Side-chain replacements in a nanobody against a Halostagnicola protein

The starting nanobody covered one face of a helix, together with a nearby strand and loops, on a halobacterial output domain-containing protein from Halostagnicola. Every structure and binding effect described here was computed, not measured.

Target sequence: MVSPDDSAGSPSSHVVTVDGRQPSEAIISAIATLSGTDAASLPPLYDVIDPEALDSLYEHVRERNGGDSSAYQIVFPYEGYEVCVEFDGRIRLETS

Starting nanobody: QVQLVESGGGSVQAGGSLRLSCAASGTTDNTIIYGWFRQAPGKEREGVAALLPLLDRPYYADSVKGRFTVSLDNAKNTVYLQMNSLKPEDTALYYCAATRNLGANMLSQSFFAYWGQGTQVTVSA

Predicted structure:
């Protein structure tokens, strides 16, 4: 699910909900939608971040209910966005 | 908090081998990413190797691939850097580092939060 924030005069900033998917899947789907292209046409995510590391770290930190996720950060550039994966189920996509 | 103490540095002739150790203590688990960095005199500190224990996933700088190996002994909570086929260009102060951050370049020092004091490696021609 993509929740665009296209306020006039501000940088493009979008929030995506992972919704039980893996973050790698959610990111690819959201950027394909924002770009108006097929997901298969995007450059592979593994060119910019290890997607198994991304998905496994995300899931491991999320499964530690009551754990302090504030010590963890997943941030990388992909397709003109700075991608920031939040451990509360949100992914922020900011134009870079 | 994570505390890191390096050891194993020294002098060796080109072509030789050394193994560096980094004893980690504090709040560590398999989500901690460990890194080895080095700084030659007058140069910026650069990433050499990193390890994500969660997936047993190593990352290496191109300049050391095939020569250096990073590993972790979970029982001792100690990270190793095995350095083979050493060259004079490998002369540097070597640092162990740790982070809970994941990014595009696993060898970027800007993602690493915890640092050791460094251990000197000197490689003679």
């Amino acid at each position: 699910m993509v929740s665009p924030d296209d306020s006039a005069g501000s940088p493009s900033s979008h929030v995506v909900t992972v919704d039980g998917r893996q973050p790698s899947e959610a990111i690819i789907s959201a950027i394909a939608t924002l770009s108006g292209t097929d997901a298969a046409s995007l450059p592979p995510l593994y060119d910019v971040i290890d997607p198994e590391a991304l998905d496994s770290l995300y899931e491991h930190v999320r499964e530690r209910n009551g754990g302090d996720s504030s010590a963890y950060q997943i941030v990388f550039p992909y397709e003109g966005y700075e991608v920031c994966v939040e451990f509360d189920g949100r992914i922020r996509l900011e134009t870079s | 908090q994570v505390q890191l103490v390096e050891s194993g540095g020294g002098s060796v002739q080109a072509g030789g081998s050394l193994r560096l150790s980094c004893a980690a203590s504090g709040t560590t688990d398999n989500t901690i990413i460990y890194g080895w960095f080095r700084q030659a005199p007058g140069k910026e500190r650069e990433g050499v190797a990193a390890l994500l224990p969660l997936l047993d996933r190593p990352y290496y700088a191109d300049s050391v691939k095939g020569r250096f190996t990073v590993s972790l002994d979970n029982a001792k909570n100690t990270v190793y850097l095995q350095m083979n086929s050493l060259k004079p260009e490998d002369t540097a102060l070597y640092y162990c580092a740790a982070t809970r951050n994941l990014g595009a370049n696993m060898l970027s020092q800007s993602f690493f939060a915890y640092w050791g004091q460094g251990t000197q490696v000197t490689v003679s021609a």

Residues are numbered sequentially along each chain, without an antibody numbering scheme. At the start, the binder's CDR1 lay against target Leu57, His60, Arg64 and Tyr72. CDR2 followed the helix and formed salt bridges with target Asp50 and Glu52, while Leu102 of CDR3 sat among target Ile49, Ala53, Leu54, Leu57 and Ile74. Each replacement below was made in the nanobody, on the best design so far.

1. Leu54Glu in CDR2 sharply reduced predicted binding. The leucine had rested against target Ser56 and His60, and the variant could not be placed reliably on the target. A carboxylate is costly to take out of water, and may have lacked a compensating partner in this arrangement.

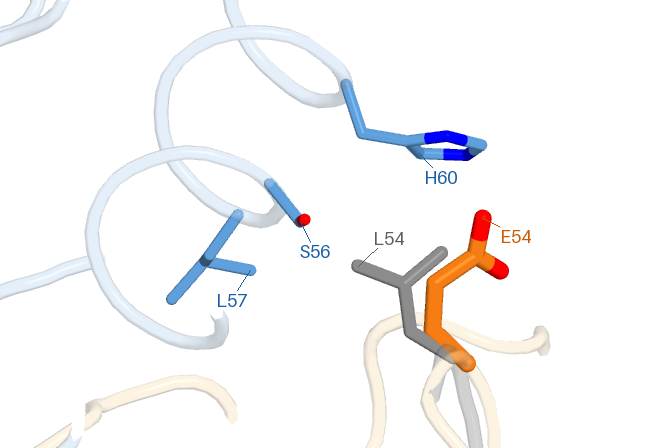
Leu54Glu laid onto the earlier pose near target Ser56, Leu57 and His60, with the old side chain gray, the new one orange and target residues blue. Here and below, any dashes link polar atoms that lie close in one sampled model; some don't hold up in repeat predictions, and the text doesn't count them.

2. Thr31Ile in CDR1 ranked far better and was carried forward. The threonine had touched target Leu57, His60 and Tyr72, hydrogen-bonding to the tyrosine, yet the isoleucine made no lasting contact. Instead the nanobody shifted: its Asn30 traded a hydrogen bond to target His60 for one to the Ala71 backbone, and both Asn30 and Ile32 settled against target Tyr72. The benefit probably came from this repositioning.

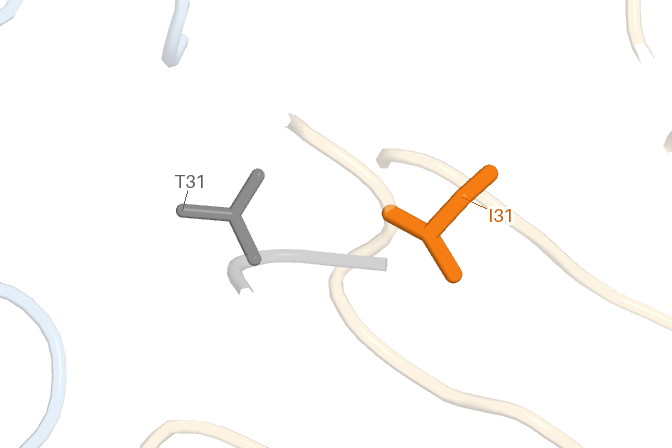
Thr31Ile with the old binder laid onto the new pose and no target residue close enough to draw.

3. Ile32Val, Leu54Gln and Arg57Asn together greatly weakened the modelled interaction, leaving no dependable pose. Binder Ile32 had leaned on target Tyr72, binder Leu54 on target Leu57, His60 and Tyr72, and binder Arg57 had paired with target Glu52. Nonpolar surface and a positive charge were removed at once, so no single replacement could be blamed.

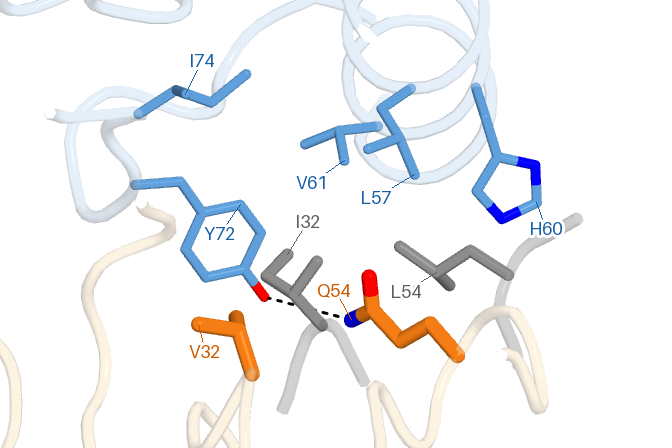
Leu54Gln and Ile32Val with target Leu57, His60, Val61, Tyr72 and Ile74.

4. Leu54Glu, now in the Ile31 background, left predicted affinity about the same and was not kept. The glutamate preserved the leucine's contacts, reached target Val61, hydrogen-bonded to His60 and Tyr72, and formed a salt bridge with Arg64. Unlike in variant 1, the shifted pose apparently offered polar partners that offset the cost of burying its charge.

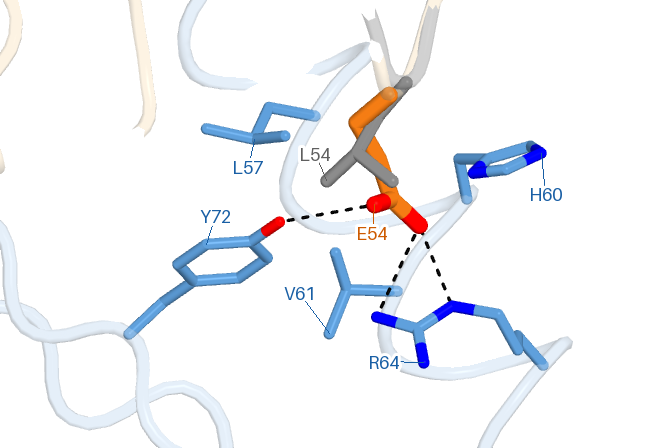
Leu54Glu with target Leu57, His60, Val61, Arg64 and Tyr72.

5. With Leu52Ile in CDR2, predicted binding was essentially unchanged. The leucine had only grazed target Ala53, whereas the isoleucine lay against target Leu57. Either aliphatic shape seemed acceptable, and the leucine stayed.

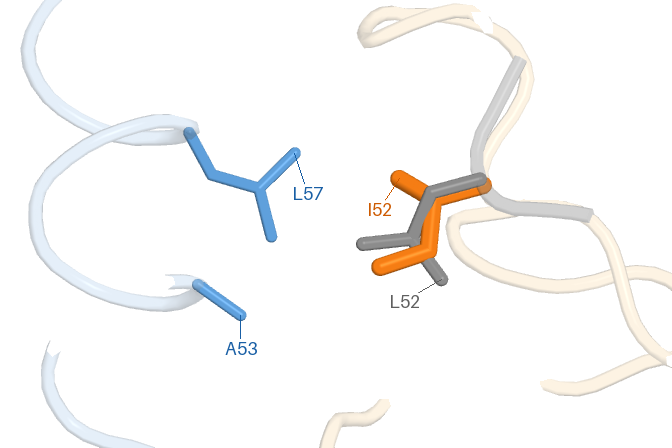
Leu52Ile with target Ala53 and Leu57.

6. Phe112Tyr in CDR3 was computed to be neutral and was set aside. Neither ring touched the target consistently, so the added hydroxyl had no evident partner there.

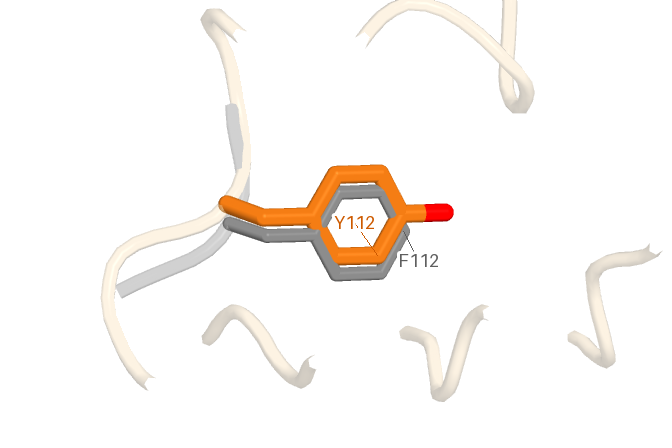
Phe112Tyr, with no target residue near enough to show.

7. Ala104Leu in CDR3 decreased predicted affinity. The alanine had fitted against target Val48 and Ile49; the leucine retained only Ile49, although binder Leu52 gained contact with target Leu57. The larger side chain may have kept the loop from lying close to the surface.

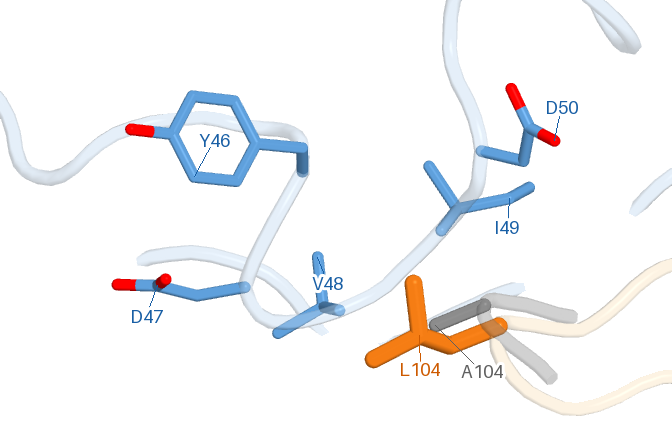
Ala104Leu beside the target stretch from Tyr46 to Asp50.

8. The CDR2 combination Leu55Ile, Arg57Glu and Tyr59Phe ranked far worse. Ile55 kept the leucine's contacts with target Ser56, Leu57 and His60, and position 59 remained marginal. Glu57, however, lost the arginine's salt bridge to target Glu52. Reversing a charge beside an acidic patch was a plausible cause, though it was not tested alone.

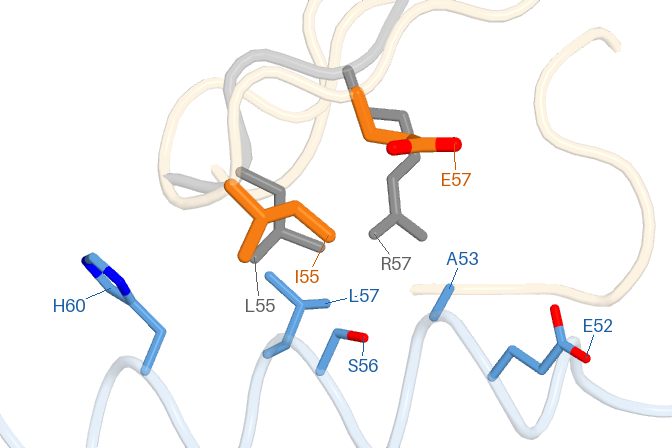
Leu55Ile and Arg57Glu with target Glu52, Ala53, Ser56, Leu57 and His60.

9. Leu55Tyr, Asn101Ser and Leu102Ile were computed to be highly unfavorable together, and the binder's placement became uncertain. Previously, its Leu55 had lain on the target helix, Asn101 had hydrogen-bonded to the target's Val75 backbone, and Leu102 had nestled among target Ile49, Ala53, Leu54 and Ile74. Added bulk, a shorter polar side chain and altered branching could each have contributed.

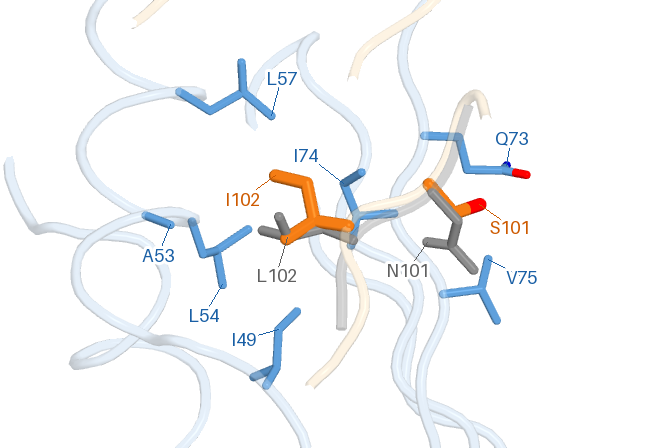
Leu102Ile and Asn101Ser laid onto the earlier pose, with target Ile49, Ala53, Leu54, Leu57 and Gln73 to Val75.

10. Leu55Phe alone greatly reduced predicted binding. The leucine had fitted against target Ser56, Leu57 and His60, but with phenylalanine no convincing pose emerged. A rigid ring was probably too bulky for this spot, which would also fit the result for the variant containing Tyr55.

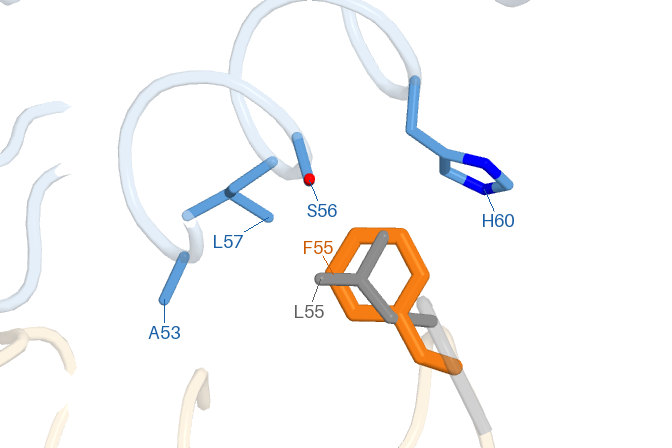
Leu55Phe with target Ala53, Ser56, Leu57 and His60.

11. The modelled interaction became much weaker with Leu102Trp in CDR3. Tryptophan kept the leucine's hydrophobic neighbors, added target Leu57 and made a backbone hydrogen bond with target Val75. Binder Tyr59 also bonded to target Asp50. However, binder Asn101 and Gly103 lost their hydrogen bonds to the target's Val75 and Asp50 backbones, suggesting that the large ring displaced the loop.

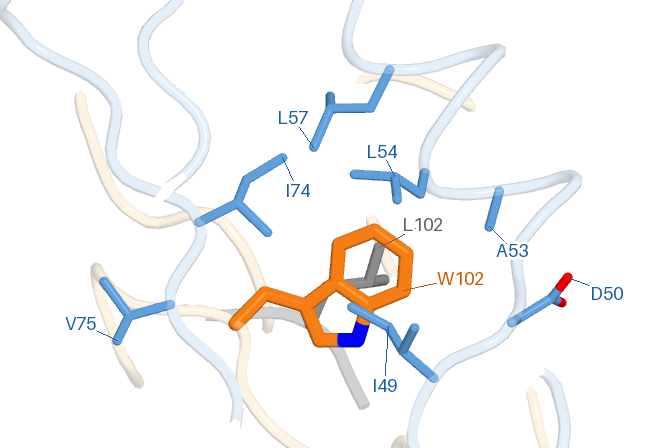
Leu102Trp with target Ile49, Asp50, Ala53, Leu54, Leu57, Ile74 and Val75.

12. Leu102Phe also ranked far worse. It too added target Leu57 to the leucine's contacts, and its backbone bonded with target Gln73 and Val75. Elsewhere, binder Arg57 gained a salt bridge to target Asp50, but binder Leu54 lost its contact with target Leu57 and its backbone hydrogen bond to His60. Both aromatics seemed to be accommodated at the expense of the surrounding fit.

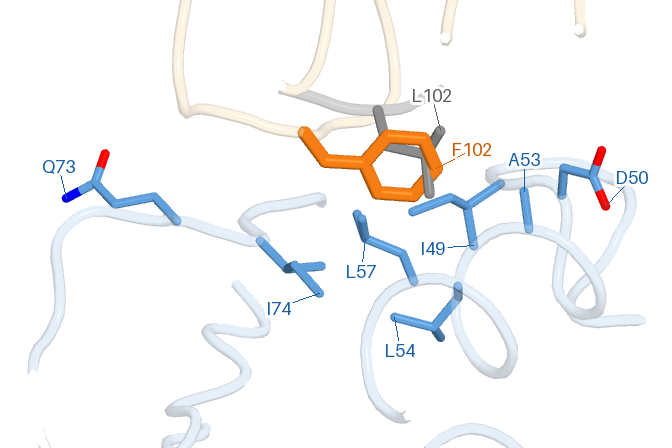
Leu102Phe with target Ile49, Asp50, Ala53, Leu54, Leu57, Gln73 and Ile74.

13. Ile33Val, Leu54Glu and Phe111Leu together improved predicted binding, giving a new best design so far. Glu54 held the leucine's contacts with target Leu57 and His60, and added packing against Val61, a salt bridge with Arg64 and a hydrogen bond to Tyr72. Binder Asn30 lost its bond to target Ala71, and binder Met106 left target Asp50. Positions 33 and 111, in CDR1 and CDR3, had no persistent target contact before or after. Since Glu54 alone had been neutral, these smaller side chains may have helped indirectly, but the contacts did not explain the gain.

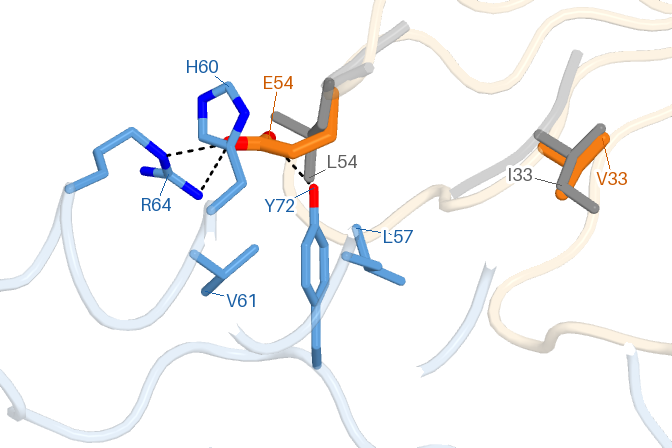
Leu54Glu and Ile33Val with target Leu57, His60, Val61, Arg64 and Tyr72.

14. Ile31Val made no appreciable difference to predicted affinity, and the isoleucine was retained. Both residues merely brushed target Tyr72. Because valine resembles threonine in shape, the earlier gain may have depended more on removing the hydroxyl than on adding size.

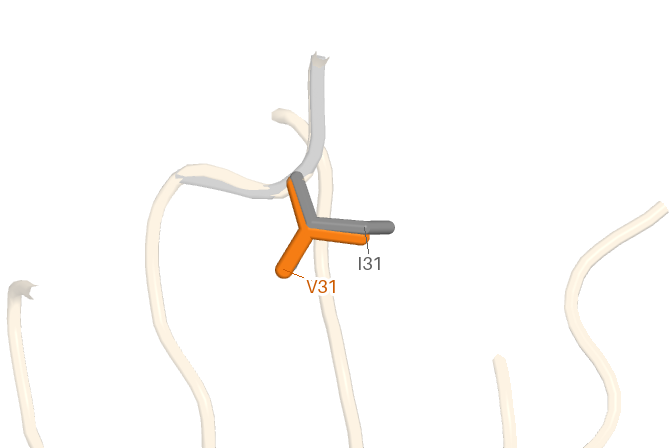
Ile31Val, with no target residue within drawing distance.

15. Asn30His in CDR1 ranked level with the best design so far and was not adopted. Histidine maintained the asparagine's contact with target Tyr72 and also touched Ala71. This loop position appeared to tolerate either polar side chain.

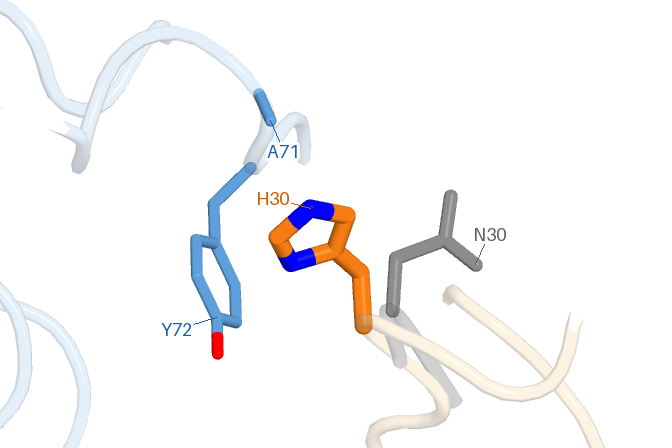
Asn30His with target Ala71 and Tyr72.

16. Predicted affinity decreased with Asn101Ser in CDR3. The asparagine's hydrogen bond to the target's Val75 backbone disappeared, and serine made no regular contact in its place. Binder Asn30 also came away from target Tyr72. Serine was probably too short to reach the strand.

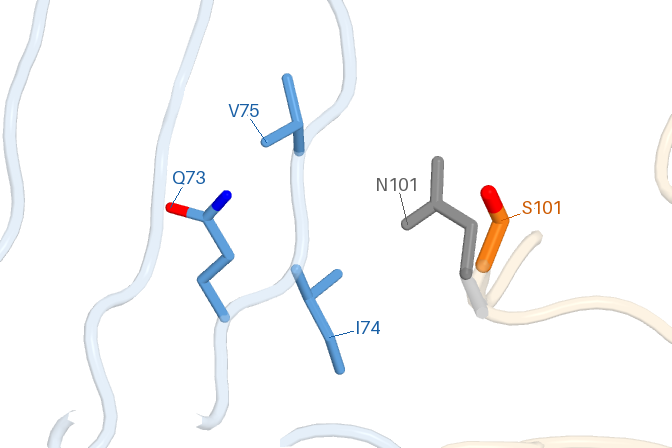
Asn101Ser with target Gln73, Ile74 and Val75.

17. Leu55Ile on its own left the modelled interaction about as strong, so the leucine remained. Isoleucine still met target Ser56 and His60 but no longer Leu57. Its tolerance here suggested that the loss in variant 8 owed more to the other replacements, although the background had since changed.

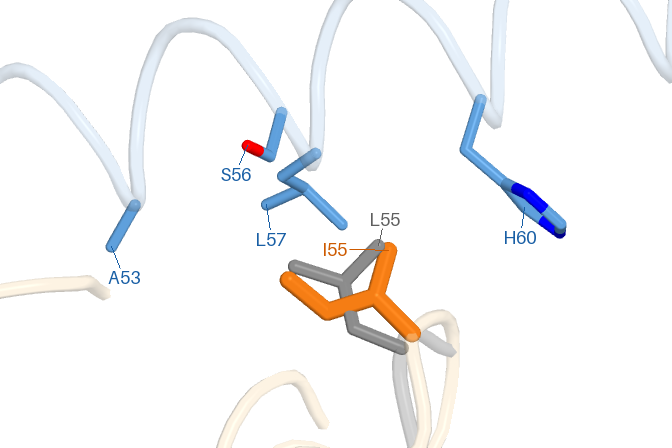
Leu55Ile with target Ala53, Ser56, Leu57 and His60.

The best design overall was variant 13, carrying Thr31Ile, Ile33Val, Leu54Glu and Phe111Leu. It ranked far better than the starting nanobody, and its interface was predicted with confidence.

Final nanobody: QVQLVESGGGSVQAGGSLRLSCAASGTTDNIIVYGWFRQAPGKEREGVAALLPELDRPYYADSVKGRFTVSLDNAKNTVYLQMNSLKPEDTALYYCAATRNLGANMLSQSLFAYWGQGTQVTVSA

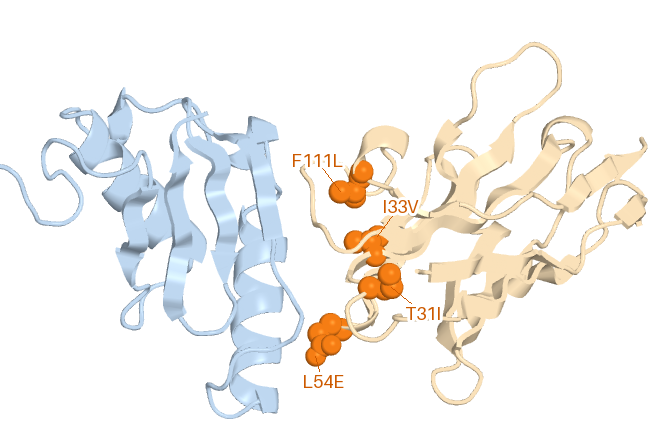
The final complex, with the target pale blue, the binder pale orange and side chains that differ from the start as orange spheres.

For this target, the predictions favored a close aliphatic fit supported by well-placed polar groups. In CDR3, they favored leucine at 102 in the hydrophobic patch of target Ile49, Ala53, Leu54 and Ile74, asparagine at 101 reaching the target's Val75 backbone, and a small alanine at 104 against target Val48 and Ile49. Binder Gly103 added a backbone bond with target Asp50.

In CDR2, the preferred designs had leucine or isoleucine at 55 on the helix and arginine at 57 facing target Glu52, though the arginine was never replaced alone. Glutamate at 54 paired with target Arg64, but was tolerated only after the CDR1 change. In CDR1, the predictions favored a nonpolar, branched residue at 31, with binder Asn30 and Ile32 resting on target Tyr72.

The computed results argued against aromatic rings at binder positions 55 and 102, extra bulk at 104, a shorter side chain at 101 and, less certainly, an acid at 57. Added contacts at a replaced residue were not enough to improve predicted binding when neighboring residues lost theirs.